Target, Protein C10: MASASTQPAALSAEQAKVVLAEVIQAFSAPENAVRMDEARDNACNDMGKMLQFVLPVATQIQQEVIKAYGFSCDGEGVLKFARLVKSYEAQDPEIASLSGKLKALFLPPMTLPPHGPAAGGSVAAS

Starting design, an 86-residue minibinder: QEEEKEEEKSSSLLERIIKLIVEIFKEVYRYFKGSGKDSLSKEAFMEAFRKKVERKDIDEEIKELLLDFLEFIVDALVELLRRLLQ

All structures and binding outcomes here are computed predictions, not experimental measurements.

The site is a largely helical surface where hydrophobic target residues, including M47, L51, L55, L79, F106 and L107, lie alongside the charged E76, R83, K86 and K103. The binder meets it with helices 1 and 3, mostly through nonpolar side chains, while its D68 and E71 form salt bridges with target R83 and K86. Each step mutates the template, meaning the best design so far. Mutations are always in the binder, and the residues they touch are the target's.

## Step 1: F69L+F72W+L84K

In helix 3, F69 touches target L79 and F106, F72 lies against L102, K103 and F106, and L84 meets M47. Predicted affinity following F69L+F72W+L84K turns out about unchanged, and the starting design remains the template.

W72 adds target A82 and V85, but L69 loses F106 and K84 has no lasting contact. A gain from the larger ring may be offsetting losses at the other two positions.

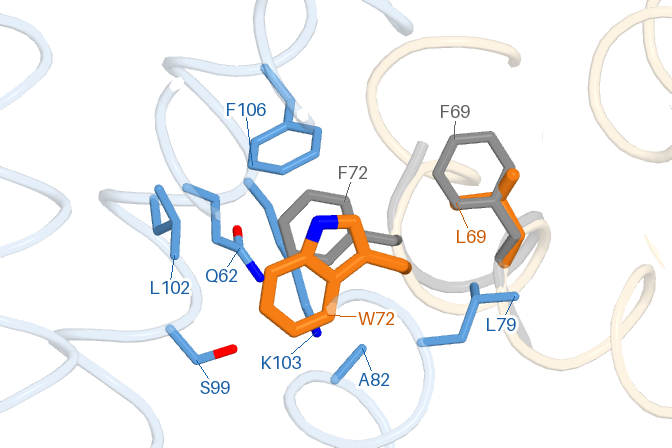
F72W and F69L near target L79, A82 and F106, with old side chains gray, new ones orange and target residues blue. Only one of the repeated predictions is pictured each time, with dashes for its possible hydrogen bonds; only those that persist from model to model count as bonds in the text.

## Step 2: L77I

L77, in helix 3, rests on target L51. The binder is modified through L77I, and its predicted affinity holds steady, so the template stays.

I77 keeps target L51 and also reaches M47 and L107. This hydrophobic patch seems about equally suited to either isomer, despite the added contacts.

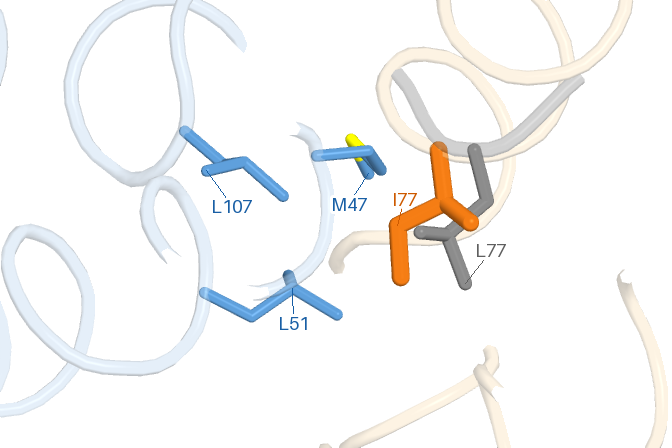
L77I among target M47, L51 and L107.

## Step 3: S10H+F72Y+R83K

S10 in helix 1 touches target D74. In helix 3, F72 meets L102, K103 and F106, and R83 grazes M47 and L112. Swapping in S10H+F72Y+R83K is expected to leave an equally good binder, and the mutations are dropped.

Y72 keeps the old contacts, adds target A82 and hydrogen-bonds to Q62. H10 loses D74, and K83 only brushes T111. These changes may cancel, or each may matter little.

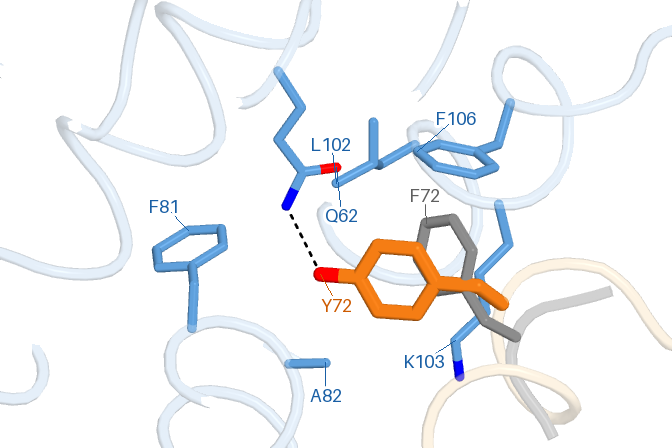
F72Y beside target Q62, A82, L102 and F106.

## Step 4: L65K+F69Y+L80A

Along helix 3, L65 contacts target L79, F69 contacts L79 and F106, and L80 contacts M47 and M110. For L65K+F69Y+L80A, the model expects binding to rise, and this variant becomes the template.

K65 still lies on target L79 and forms a salt bridge with E76. Y69 retains its ring contacts and hydrogen-bonds to T59. A80 keeps only M47, and binder V22 gains target G48. Adding polar partners while preserving packing is a plausible cause, though no single mutation can take the credit.

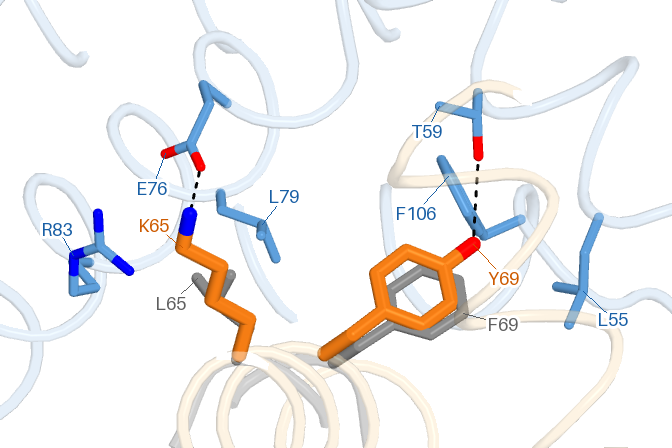
F69Y and L65K with target T59, E76, L79 and F106.

## Step 5: D68Y+Y69M+A80V

D68 pairs with target R83, Y69 bonds to T59 and touches L79 and F106, and A80 meets M47. For the D68Y+Y69M+A80V variant, the modelled interface binds worse, so the template stands.

Y68 lies against target L79, A82 and R83 but cannot form the salt bridge. M69 merely skims T59, and V80 stays on M47. Binder L13 also loses target E76. Giving up two polar links and the ring at 69 probably outweighs the new packing.

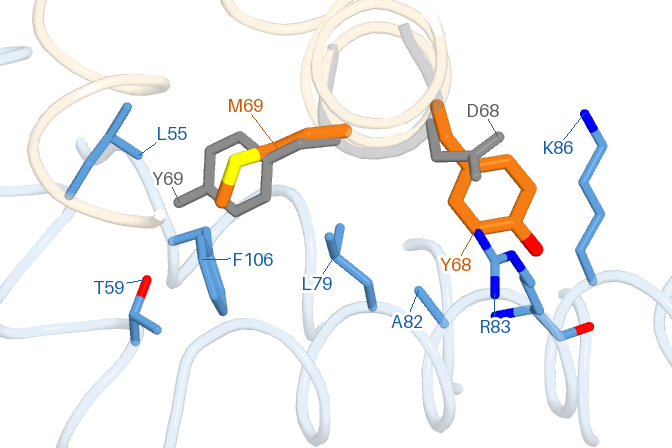
D68Y and Y69M near target T59, L79, A82 and R83.

## Step 6: F72A+L77Q+L84E

F72 sits against target L102, K103 and F106, L77 against L51, and L84 against M47. The complex bearing F72A+L77Q+L84E is predicted to be far looser than with the template, and the variant is discarded.

The model cannot place this binder reliably, so its contacts are unknown. Shrinking one hydrophobic side chain and making two others polar likely strips helix 3 of much of its binding face.

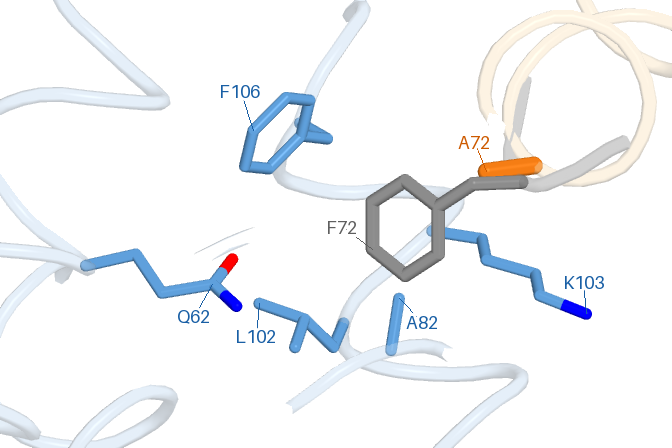
F72A, laid onto the template's pose, near target L102, K103 and F106.

## Step 7: I18T+V22F+Y69I

In helix 1, I18 touches target L55 and P56, and V22 touches G48, L51 and Q52. Y69 engages T59, L79 and F106. Computed affinity following I18T+V22F+Y69I turns out lower, and the template is retained.

T18 now meets target L51, Q52 and L55, F22 meets M47, G48 and L51, and I69 keeps only L79. Binder F25 and L77 both lose target L51. The bulky F22 may displace them, and the missing hydrogen bond to T59 may add to the cost.

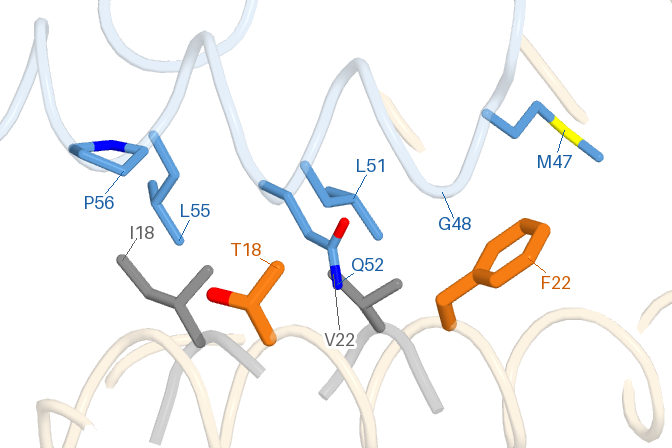
V22F and I18T along target G48, L51, Q52 and L55.

## Step 8: K65N+R83Y+Q86I

K65 pairs with target E76 and touches L79, binder R83 grazes P109, and the terminal Q86 has no stable partner. With the binder modified through K65N+R83Y+Q86I, predicted affinity holds steady, and nothing is carried forward.

N65 keeps L79 and trades the salt bridge for a hydrogen bond to target R83. Y83 reaches M110 and P114, and I86 also meets P114. The new contacts may simply compensate for the lost charge pair.

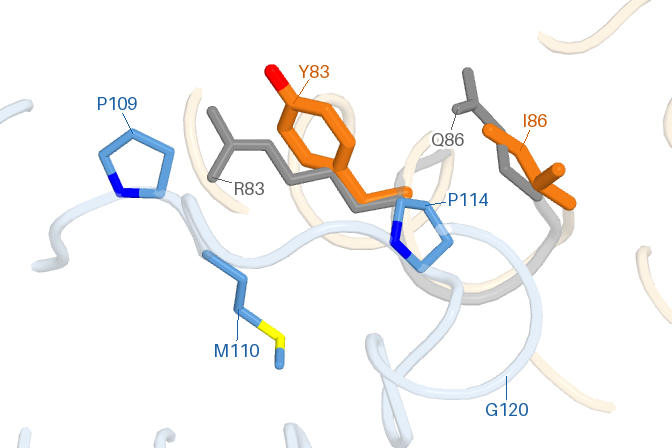
R83Y and Q86I near target P109, M110 and P114.

## Step 9: S35I

S35, in helix 1, makes no lasting contact with the target. Swapping in S35I is predicted to leave an equally good binder, so serine stays.

I35 finds no partner either, and is probably too far from the interface to matter.

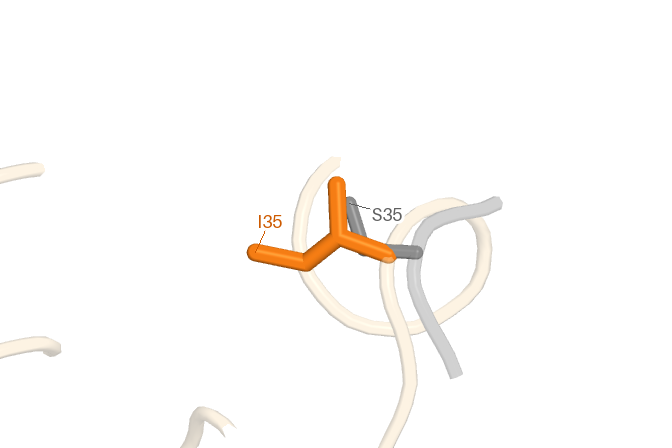
S35I, with no target residue close enough to draw.

## Step 10: L84Q

L84, late in helix 3, leans on target M47. For L84Q, the model expects binding to hold, and the template is unchanged.

Q84 only brushes target M47 and M110, while binder L77 picks up M47. Leucine seems dispensable here, perhaps because nearby packing adjusts.

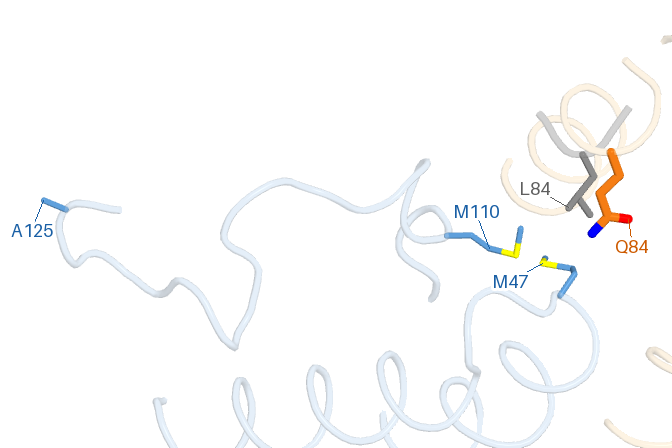
L84Q beside target M47 and M110.

## Step 11: L14M

L14, in helix 1, touches target T59 and G75. For the L14M variant, the modelled interface binds no differently, and the mutation is set aside.

M14 keeps both contacts and extends to target L79. Exchanging similarly sized nonpolar side chains apparently changes little.

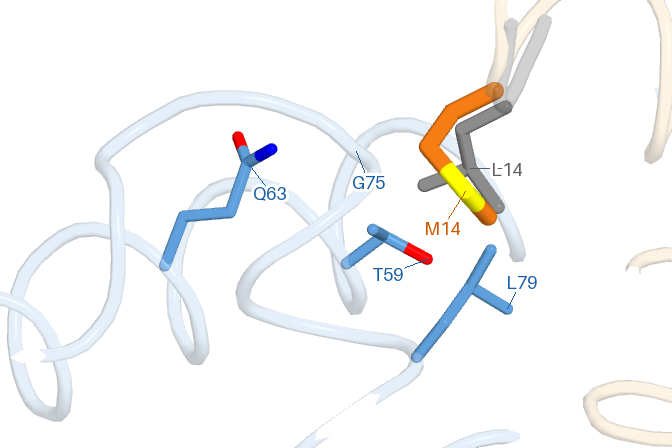
L14M with target T59, G75 and L79.

## Step 12: F72W

F72 lies against target L102, K103 and F106. The complex bearing F72W is predicted to be tighter than with the template, and W72 is carried forward.

Tryptophan keeps those contacts and adds target A82 and V85, likely filling the space between target helices more completely. The same mutation brings no net gain in step 1, which suggests that its companions or the earlier template mask the benefit there.

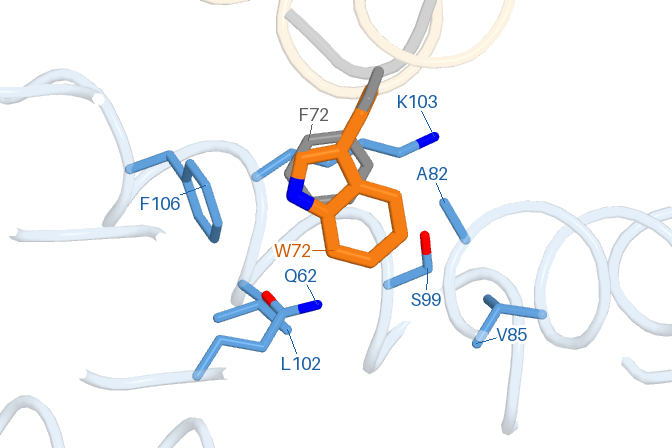
F72W among target A82, V85, L102, K103 and F106.

## Step 13: R83Y

Binder R83 makes only glancing contact with target P109. Predicted affinity following R83Y turns out about unchanged, so arginine stays.

Y83 settles on target M110. As in step 8, a ring against this loop brings no evident benefit, possibly because the contact is peripheral.

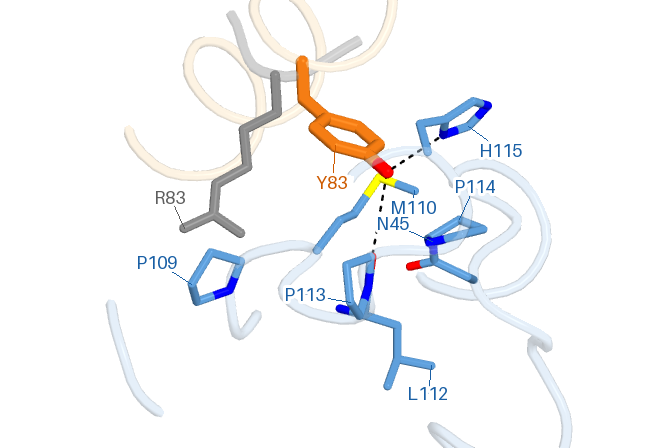
R83Y by target P109, M110 and P114.

## Step 14: D75P

D75 sits within helix 3 without a steady target partner. The binder is modified through D75P, and its predicted affinity rises, making this the template.

P75 rests on target K103, and binder Y69 gains target V78 and F106. Proline usually disrupts helices, so the result is unusual. A local bend might seat the helix better, or a nonpolar ring might suit the K103 side chain's hydrocarbon stem; the contacts do not settle which.

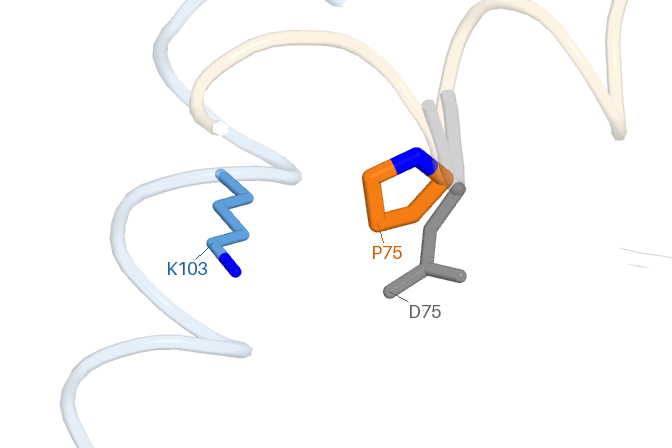
D75P next to target K103.

## Step 15: E6A+L14M+K26R

In helix 1, L14 touches target T59, while E6 and K26 have no regular contacts. Swapping in E6A+L14M+K26R is expected to leave a stronger binder, and all three enter the template.

A6 remains out of contact, M14 meets target G75, and R26 grazes G48. These contacts do not explain the gain. L14M alone is neutral in step 11, so its companions or the changed template may be responsible.

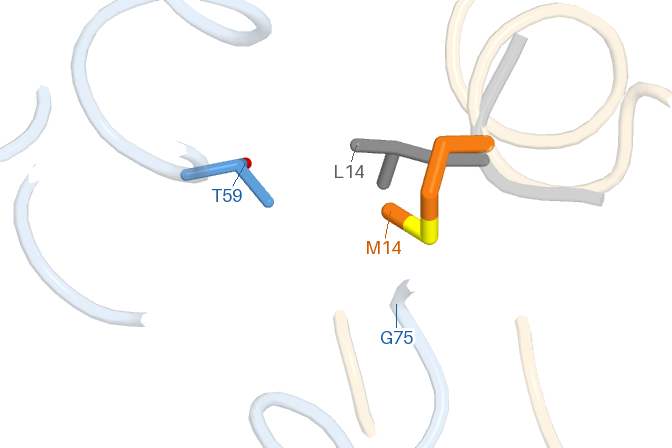
L14M near target T59 and G75.

## Step 16: K33F+E71Y+E79K

E71, in helix 3, forms a salt bridge with target K86. K33 in helix 1 and E79 in helix 3 have no persistent partners. For K33F+E71Y+E79K, the model expects binding to rise, and the variant becomes the template.

Y71 spreads across target A82, V85, K86, E89 and K103, and hydrogen-bonds to E89 and S99, while binder W72 loses K103. F33 and K79 stay out of contact. Tyrosine's mix of packing and polar bonding is the likeliest cause, though this step does not isolate it.

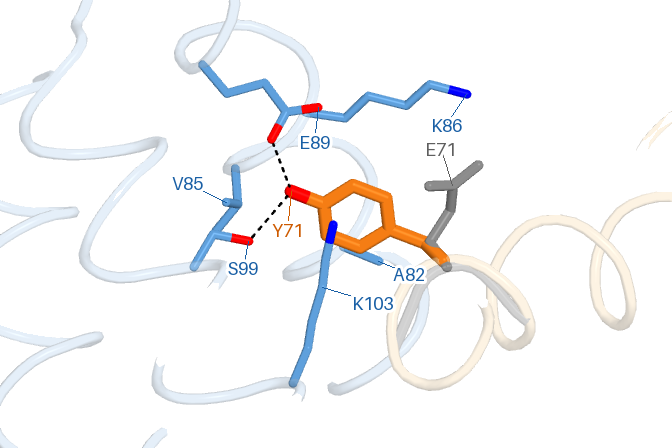
E71Y among target V85, K86, E89, S99 and K103.

## Step 17: K5D+A76V+L84Q

A76 in helix 3 touches target L107, L84 touches M47, and K5 in helix 1 has no steady contact. For the K5D+A76V+L84Q variant, the modelled interface binds far worse, and the template stands.

V76 meets target K103, A104 and L107, Q84 shifts to M110, and D5 remains free. Binder Y69 loses target V78 and F106, and binder D68 loses L79. Since L84Q alone is neutral in step 10, a reasonable inference is that the branched valine wedges helix 3 out of position, although K5D is not excluded.

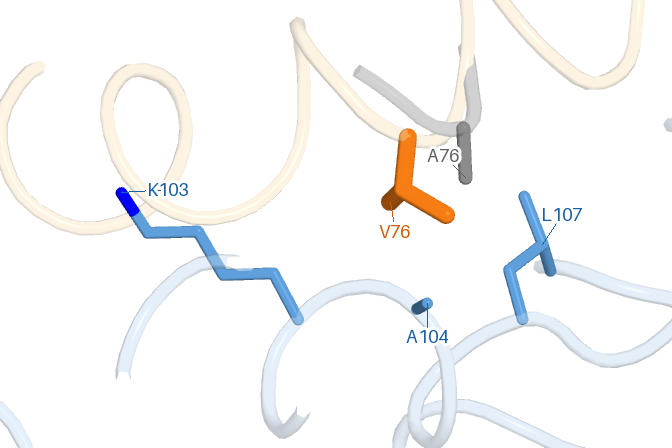
A76V against target K103, A104 and L107.

## Step 18: Y71D

Y71 covers target A82, V85, K86, E89 and K103, with hydrogen bonds to E89 and S99. The complex bearing Y71D is predicted to be far looser than with the template, so tyrosine stays.

D71 makes only a salt bridge with target K86. This single mutation shows that the position matters in the model, and suggests that a charge pair cannot replace the ring's packing and hydrogen bonds.

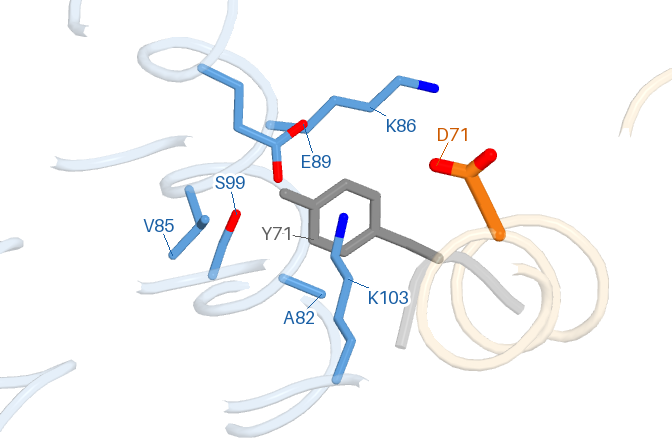
Y71D with target V85, K86, E89 and S99.

## The best design and what the target favors

The best design is the template from step 16: QEEEKAEEKSSSLMERIIKLIVEIFREVYRYFFGSGKDSLSKEAFMEAFRKKVERKDIDEEIKEKLLDYLYWIVPALVKALRRLLQ

It carries E6A+L14M+K26R+K33F+L65K+F69Y+E71Y+F72W+D75P+E79K+L80A. It is predicted to bind far better than the starting design, with a confidently modelled interface.

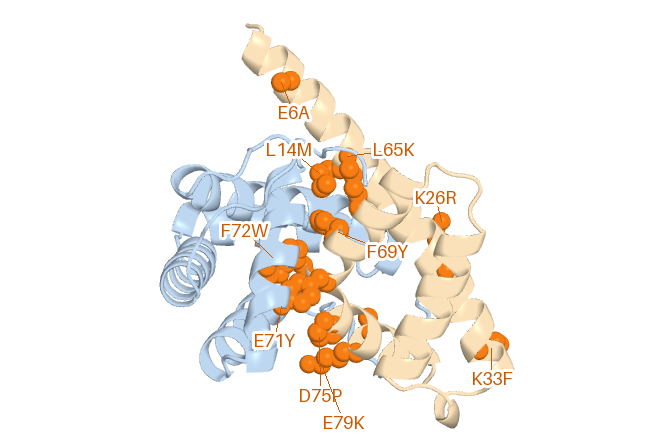
The final complex, with the target pale blue, the binder pale orange and side chains that differ from the start as orange spheres.

The predictions favor a cluster of aromatic residues on binder helix 3 that both pack and hydrogen-bond. Y71 bonds to target E89 and S99. W72 fits among target Q62, F81, A82, L102 and F106 and bonds to the V78 backbone. Single mutations support both choices, as well as proline at 75. Evidence from combined mutations points to Y69, which bonds to target T59, and more tentatively to D68 and K65 opposite target R83 and E76.

Around this cluster, the modelled interface uses nonpolar side chains at binder positions 18, 22, 25, 73 and 77 to cover target L51, L55 and their neighbors, with a small alanine at 76 against L107. Binder positions 14 and 77 accept conservative swaps, and 35, 83 and 84 tolerate the single changes tried.

The predictions disfavor aspartate at 71. They also disfavor, though only in combinations, added bulk at 22 or 76, replacing Y69 with methionine or isoleucine, and removing several hydrophobic side chains from helix 3 at once. Extra contacts alone, especially at the edge of the site, do not reliably improve predicted binding.